Recognizing a protein helix poses a problem of mixed chemistry. Nonpolar side chains favor burial, while the hydroxyl and charged groups beside them give up water at a cost unless they find new partners. The target here, a DUF2007 domain-containing protein from Desulforamulus, presented such a surface to a helical minibinder of 93 residues. All structures were computed, and every change in binding was predicted rather than measured.

The target sequence: MFCPKCKCEYREGFTVCADCKIQLVDELQEEIPQNKEYIQYVYIMSSLNPGEITFIKSILESENITYYIKGENNLYTPLTEPARVMVSKEQAELVKVLLREL

The starting binder: NELVKIFYKFFKKLMNALSKIGYEDLKDMAKGVFKAFTKLLRKMKDREKQVKLIRKFMKNVRKALDKLLPDDDREDFEQAFREEDKYLKKLLN

In silico complex, binder last:
């Protein structure tokens, strides 16, 4: 479940974003009217480590990168599916450079 | 270095908190993150950017823990995070 305003992912059992006090949604897919530009997201990396995801989020936010994390809640479940860092296509090359220096 | 010492102190508090709530698996994962973060901080040359990154990371860790912690445990973590953030703000001024 995701907050559409702050884009935070919540575990199952949550229905309202604690910070924004709005109802959570299943996906952060934007519905874009015809003839309008919309954000395309590109896959950057996957991680099974919630600490690494938190670290990456902090780097991206400090650089004002438009991003979201796909499947972040799965890191706390027995499913063992990795979270995926998705960033705007426009900023993808900048992000690849930032993360390569790590 | 002063910023690495501050981050290490925060990391120790995080490890203690994870132990208190029984998330031992997250402690092992956090060790790798600590090494990577410290390596990045040592490469950075702008102290203001270093402090801002550390503060952003602490805020995001706090948000993640707020989603997992019972209300009673949450206040203790919030106080610890506020104390470290207060010190980091002083380094900018």
């Amino acid at each position: 479940m995701f907050c559409p305003k702050c884009k935070c992912e919540y575990r199952e059992g949550f229905t309202v974003c604690a910070d924004c006090k709005i109802q959570l949604v299943d996906e952060l897919q934007e519905e874009i009217p015809q003839n309008k530009e919309y954000i395309q997201y590109v896959y950057i990396m996957s991680s099974l480590n919630p600490g690494e995801i938190t670290f990456i989020k902090s780097i991206l936010e400090s650089e004002n990168i438009t991003y979201y994390i796909k499947g972040e809640n799965n890191l706390y479940t027995p499913l063992t599916e990795p979270a995926r860092v998705m960033v705007s296509k426009e900023q993808a090359e900048l992000v690849k450079v930032l993360l390569r220096e790590l | 270095n002063e910023l690495v010492k501050i981050f290490y102190k925060f990391f120790k508090k995080l490890m203690n908190a994870l132990s208190k709530i029984g998330y031992e698996d997250l402690k092992d994962m956090a060790k790798g993150v600590f090494k990577a973060f410290t390596k990045l901080l040592r490469k950075m040359k702008d102290r203001e950017k270093q402090v801002k990154l550390i503060r952003k990371f602490m805020k995001n860790v706090r948000k993640a823990l707020d989603k997992l912690l019972p209300d009673d445990d949450r206040e203790d973590f919030e106080q610890a995070f506020r104390e470290e953030d207060k010190y980091l703000k002083k380094l900018l001024n």

The binder began with its second and third helices laid against the target helix bearing Thr54, Phe55, Ser58, Ile59 and Glu61. Each design was made by editing the working design, the best binder up to that point, and was compared with it.

Under Met29→Gln and Lys67→His, predicted affinity for the target held steady. On the second helix, Gln29 kept methionine's contact with the target's Asn49 but not with Pro50. On the third, His67 rested against the target's Tyr76, where lysine had found no steady partner. Loss and gain may have cancelled, and neither edit was kept.

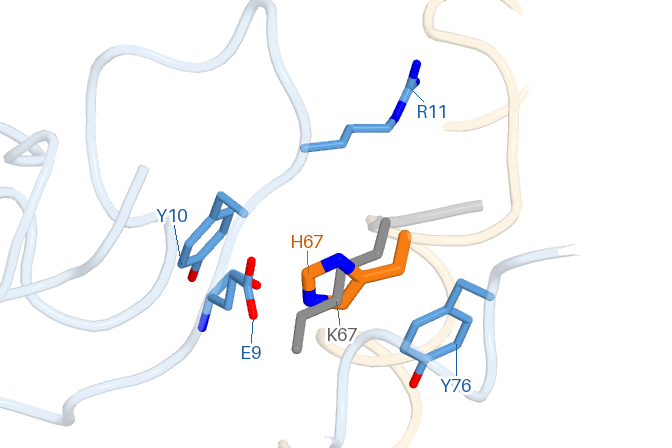
Lys67→His near the target's Tyr10 and Tyr76, with the old binder laid onto the new pose, the old side chain gray, the new one orange and target residues blue. Here and below, any dashes link polar atoms that lie close in one sampled model; a bond that most other predictions lack is treated as absent in the text.

The next design carried Val33→Thr and Phe57→Gln, and was predicted to bind as before. Both original residues had lain against the target's Phe55. Their polar replacements left that ring and formed hydrogen bonds, Thr33 with the target's Gly51 backbone and Thr54, and Gln57 with its Thr54 and Ser58. These bonds apparently only repaid the lost nonpolar contact, and the working design stood.

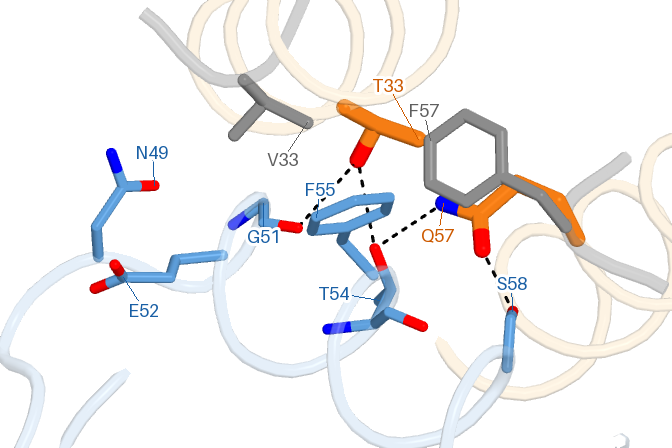
Phe57→Gln and Val33→Thr with the target's Gly51, Thr54, Phe55 and Ser58.

When the binder underwent Val33→Pro and Leu53→Phe, its complex was expected to form about as readily. Proline retained valine's contacts with the target's Gly51 and Glu52 but missed Phe55. The larger Phe53, on the third helix, added the target's Ser62 to leucine's partners, Ser58 and Ile59. The pair was set aside.

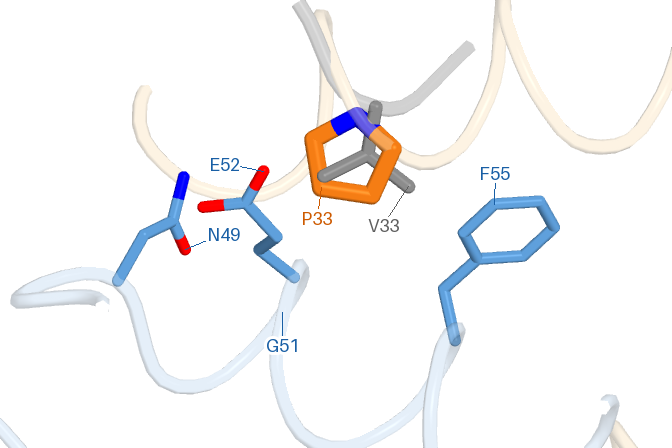
Val33→Pro beside the target's Gly51, Glu52 and Phe55.

With Ala36→Leu and Asn60→Phe, modelled affinity went down, and the edits were dropped. Ala36 had touched the target's Phe55, while Asn60 had hydrogen-bonded to its Ser58 and Glu61. A phenyl ring cannot supply those bonds, but no reliable pose emerged to show which edit was responsible.

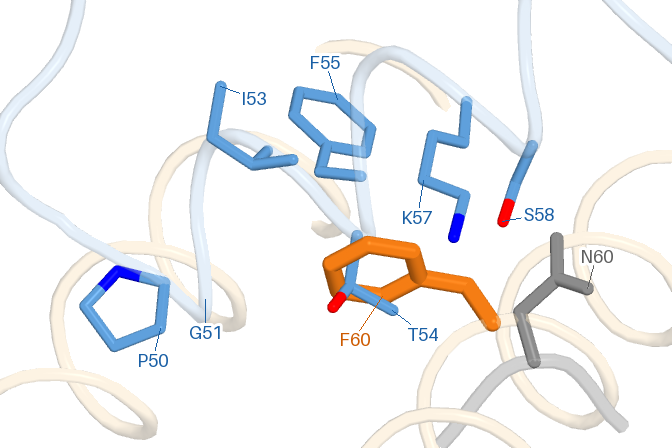
Asn60→Phe, laid onto the earlier design's pose, near the target's Thr54, Lys57 and Ser58.

Bearing Phe57→Met and Asn60→Gln, the binder was predicted to bind less readily. Methionine replaced the ring lying across the target's Thr54, Phe55 and Ser58, and glutamine lengthened the amide's side chain by one carbon. That may have spoiled its hydrogen-bond geometry, although the complex was too uncertain to tell. Both edits were discarded.

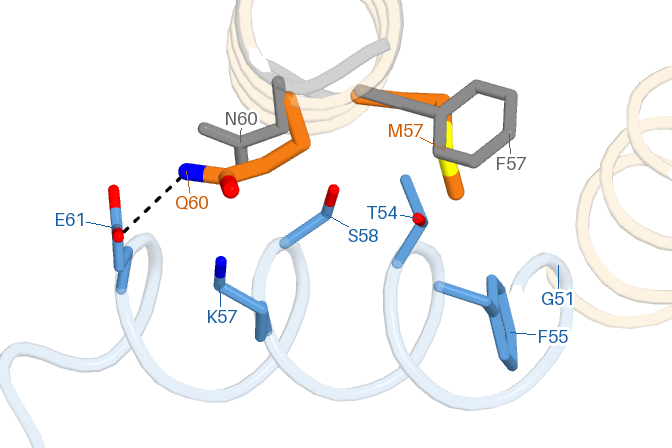
Asn60→Gln and Phe57→Met with the target's Thr54, Phe55, Ser58 and Glu61.

After Asn60→His and Leu68→Asp, the complex was expected to form less readily. Besides replacing the amide, this design put a carboxylate, which is costly to bury, where leucine had met the target's Tyr76. The pose was again unresolved, leaving the cause open and the working design unchanged.

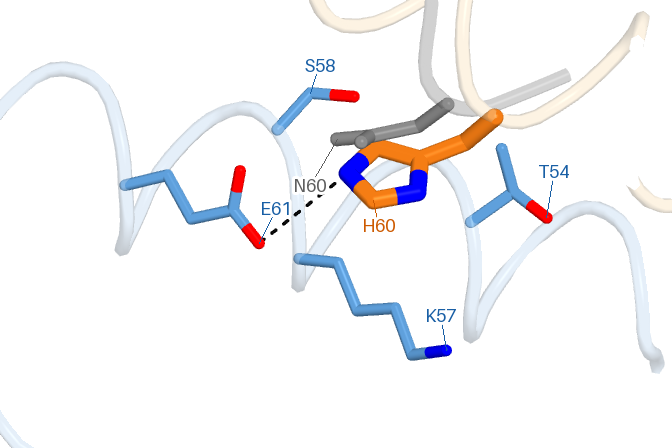
Asn60→His near the target's Lys57, Ser58 and Glu61.

Under Val33→Pro and Lys56→Leu, computed affinity went up. Pro33 again touched the target's Gly51 and Glu52. On the third helix, Leu56 kept lysine's contacts with the target's Ser58 and Glu61 and added Ser62, while the binder's Lys59 gained a salt bridge to Glu61. Since proline had brought no gain alongside Phe53, leucine was the likelier contributor, perhaps covering this surface without having to desolvate a charge. Both edits entered the working design.

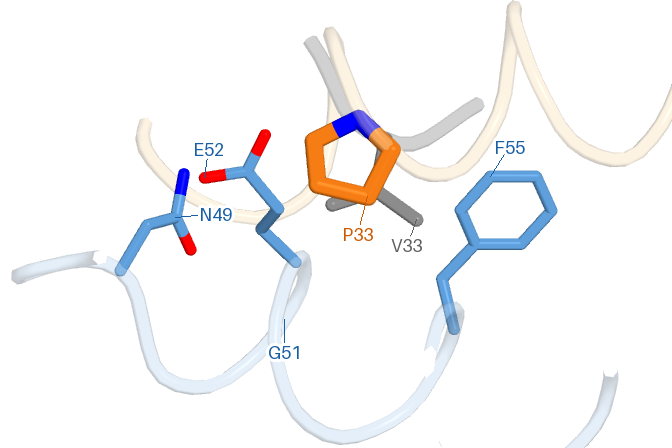
Val33→Pro against the target's Gly51 and Glu52, with Asn49 and Phe55 nearby.

Given Leu40→Val, Phe57→Leu and Lys59→Glu, the binder was predicted to bind as before. Val40, on the second helix, still met the target's Ile59 but fell short of Leu102. Leu57 left the target's Phe55 while staying on Thr54 and Ser58, and Glu59 forfeited the salt bridge. The contacts did not explain why these losses cost so little, and the edits went no further.

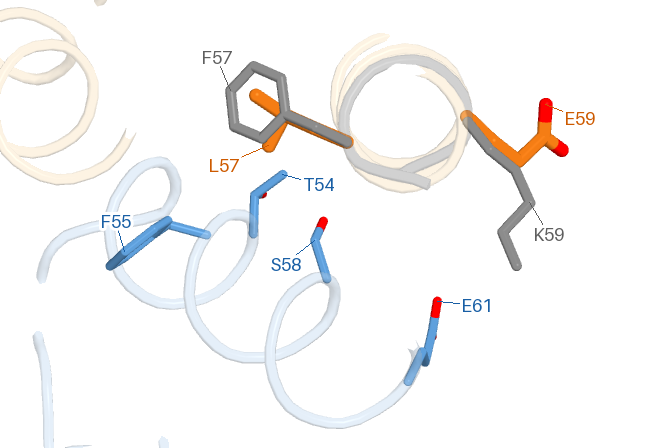
Phe57→Leu and Lys59→Glu with the target's Thr54, Phe55, Ser58 and Glu61.

Once the binder underwent Lys39→Arg, Leu40→Arg and Ala64→Met, its complex was expected to form more readily. Arg39 hydrogen-bonded to the backbone of the target's Glu101, where lysine had made no lasting contact. Arg40 gave up the target's Leu102 but kept Ile59 and formed a salt bridge with Glu63, a dual role suited to a long carbon chain tipped with a charge. On the third helix, Met64 lay against the target's Pro50 and Tyr76, where alanine had only grazed Thr54 and Tyr76. All three were carried forward, their separate shares unknown.

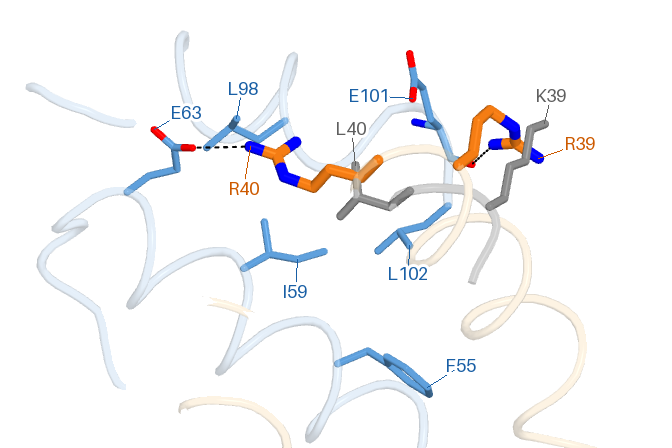
Leu40→Arg and Lys39→Arg with the target's Ile59, Glu63, Glu101 and Leu102.

With Phe11→Lys and Leu56→Gln, predicted affinity fell steeply. Phe11, on the first helix, had only brushed the target's Phe55, and lysine made no steady contact. Gln56 lost the target's Ser62, and the bridge from the binder's Lys59 to the target's Glu61 disappeared. A charge at position 11 may also have disturbed the binder's own core. Neither edit was retained.

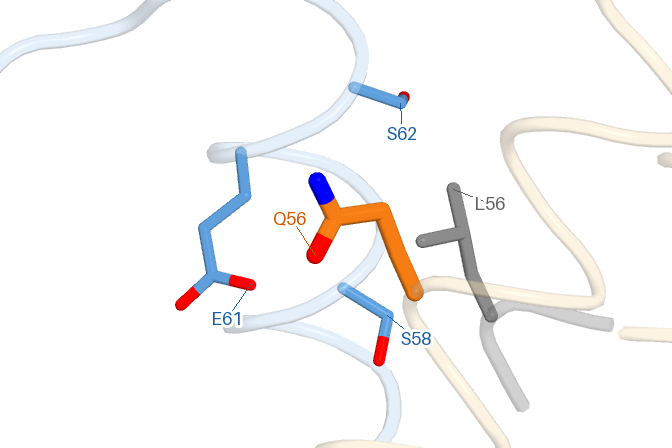
Leu56→Gln beside the target's Ser58, Glu61 and Ser62.

Carrying Ala30→Ile, Phe34→Met and Asn60→Asp, the binder was predicted to bind far less readily. On the second helix, position 30 remained marginal, and Met34 lost phenylalanine's contact with the target's Phe55. Aspartate resembles asparagine in shape but lacks its side-chain hydrogen-bond donor. Asp60 lost the bonds to the target's Ser58 and Glu61 and sat near the like charge of the latter, a plausible part of the decline. The working design stood.

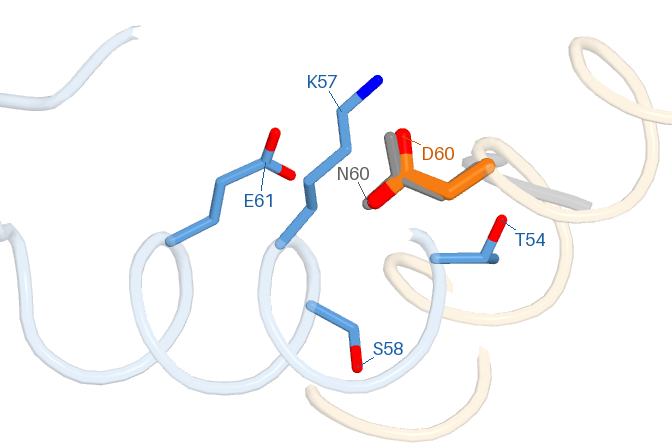
Asn60→Asp with the target's Lys57, Ser58 and Glu61.

After Gly32→Arg and Ala36→Leu on the second helix, the complex was expected to form more readily. Arg32 only skimmed the target's Glu101 and Leu102, where glycine had had no partner. Alanine had by now reached just the target's Leu102, whereas Leu36 spanned Ile59, Leu99 and Leu102, apparently filling out a nonpolar cluster. The binder's Arg39 also traded its backbone bond for a salt bridge with the target's Glu101. Both edits were adopted, suggesting that Leu36 had earlier suffered from its pairing with Phe60 or from different neighbors.

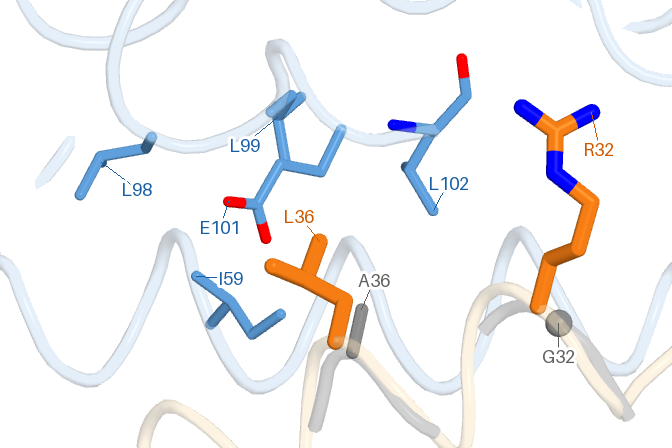
Ala36→Leu and Gly32→Arg with the target's Ile59, Leu99, Glu101 and Leu102, the old binder laid onto the new pose.

Under Phe57→Thr, Asn60→His and Asp66→Leu, modelled affinity went down. Thr57 exchanged contact with the target's Thr54 for an added hydrogen bond to Ser58. His60 touched more of the target helix than asparagine had, but bonded only to Glu61, and Leu66, at a previously idle position, just grazed the target's Ala18. The binder's Leu36 meanwhile lost the target's Ile59 and Leu99, hinting that the helices had shifted. The edits were left behind.

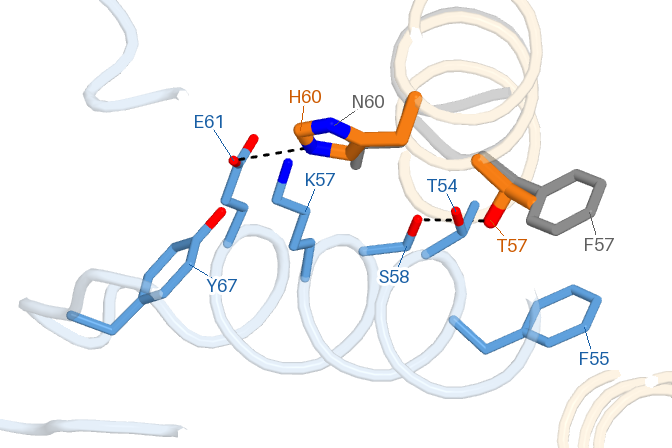
Asn60→His and Phe57→Thr with the target's Thr54, Phe55, Ser58 and Glu61.

With Leu26→Ala and Met29→Gln, the binder was predicted to bind more readily. Ala26, on the second helix, relinquished leucine's contact with the target's Pro50. Gln29 kept a backbone hydrogen bond to the target's Asn49 but lost methionine's packing there. Contacts were only lost, so they did not explain the gain, though smaller or more polar residues may have suited this edge. Both edits joined the working design.

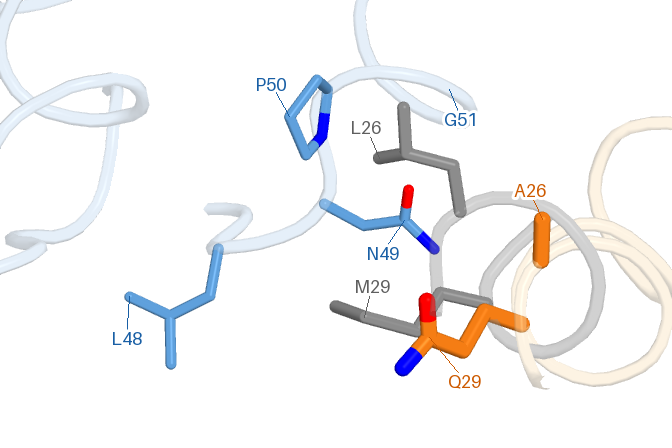
Met29→Gln and Leu26→Ala near the target's Asn49 and Pro50.

When the binder underwent Lys12→Arg, Ser19→Lys and Lys67→His, its complex was expected to form far less readily. The two first-helix positions had no steady target contact before or after. Lys67 had by now acquired a hydrogen bond to the target's Asn73. Histidine lost it and lay against the target's Tyr10 and Tyr76, while the binder's Met64 left Tyr76. This may explain why an edit tolerated earlier now accompanied a loss. None of the three was kept.

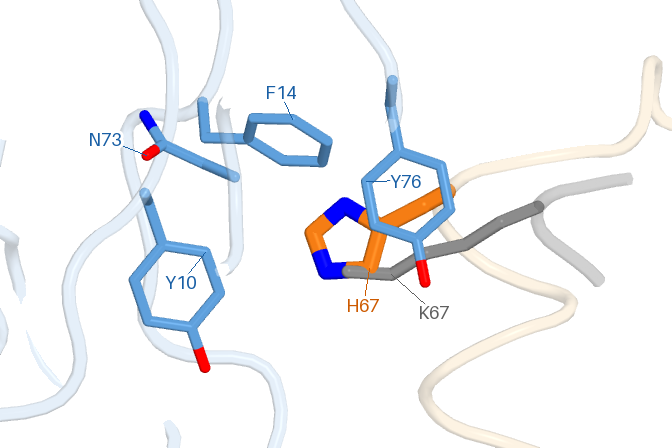
Lys67→His among the target's Tyr10, Asn73 and Tyr76.

Under Lys43→Arg, Lys67→His and Leu68→Val, computed affinity dropped sharply. Arg43 made a salt bridge to the target's Glu101 that lysine had lacked. His67 left the target's Asn73 and Tyr76 for Glu9, Tyr10 and Arg11, while Val68 stayed on Tyr76 and added a backbone bond to Arg11. The new polar contacts seemingly could not offset a rearrangement at this end of the third helix, and the working design was unchanged.

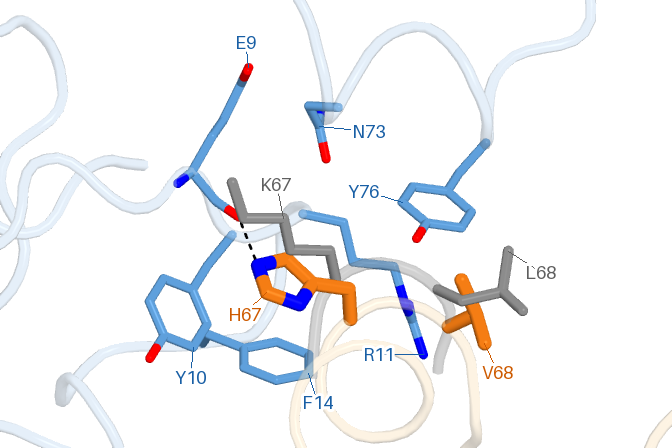
Lys67→His and Leu68→Val with the target's Glu9, Tyr10, Arg11, Asn73 and Tyr76, the old binder laid onto the new pose.

Bearing Val61→Leu and Arg74→Lys, the binder was predicted to bind far less readily. Position 61 only grazed the target's Thr54 in either form, and position 74, in a loop, had no steady partner, so local contacts explained little. Elsewhere, the binder's Pro33 lost the target's Leu102, and its Leu36 lost the target's Ile59 and Leu99. The longer Leu61 may have altered the packing between the binder's helices. Both edits were dropped.

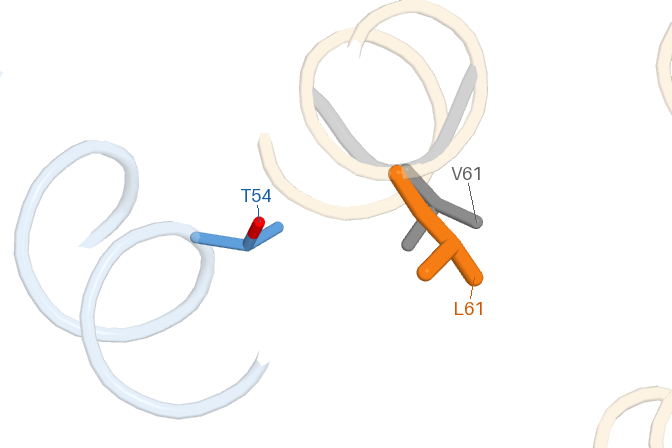
Val61→Leu beside the target's Thr54.

The best design overall therefore combined Leu26→Ala, Met29→Gln, Gly32→Arg, Val33→Pro, Ala36→Leu, Lys39→Arg, Leu40→Arg, Lys56→Leu and Ala64→Met. It was predicted to bind far better than the starting binder, through a confidently modelled interface.

Its sequence: NELVKIFYKFFKKLMNALSKIGYEDAKDQAKRPFKLFTRRLRKMKDREKQVKLIRLFMKNVRKMLDKLLPDDDREDFEQAFREEDKYLKKLLN

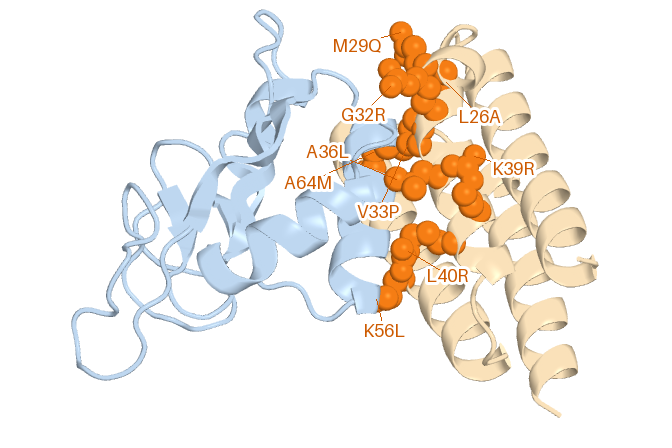
The whole final complex, with the target pale blue, the binder pale orange and side chains that differ from the start as orange spheres.

The predictions favored a nonpolar center with well-placed polar partners around it. The binder's Phe11, Pro33, Phe34, Phe37 and Phe57 gathered around the target's Phe55, although position 57 tolerated leucine or glutamine. Leucine at binder position 36 suited the target's Ile59, Leu99 and Leu102, and leucine at 56 covered its Ser58, Glu61 and Ser62. Arginines at binder positions 39 and 40 answered the target's Glu101 and Glu63. The short amide of the binder's Asn60 joined the target's Ser58 and Glu61, while the binder's Met64, Lys67 and Leu68 met the target's Tyr76, with the lysine also bonding to its Asn73.

Because edits came in groups, the cautions remained inferences. The predictions disfavored every design that replaced the binder's Asn60, as well as those that placed a charge at binder position 11 or 68, enlarged Val61, or removed Lys67 once its hydrogen bond had formed. Added contacts were not favored when they came at the expense of the nonpolar cluster around the binder's Leu36.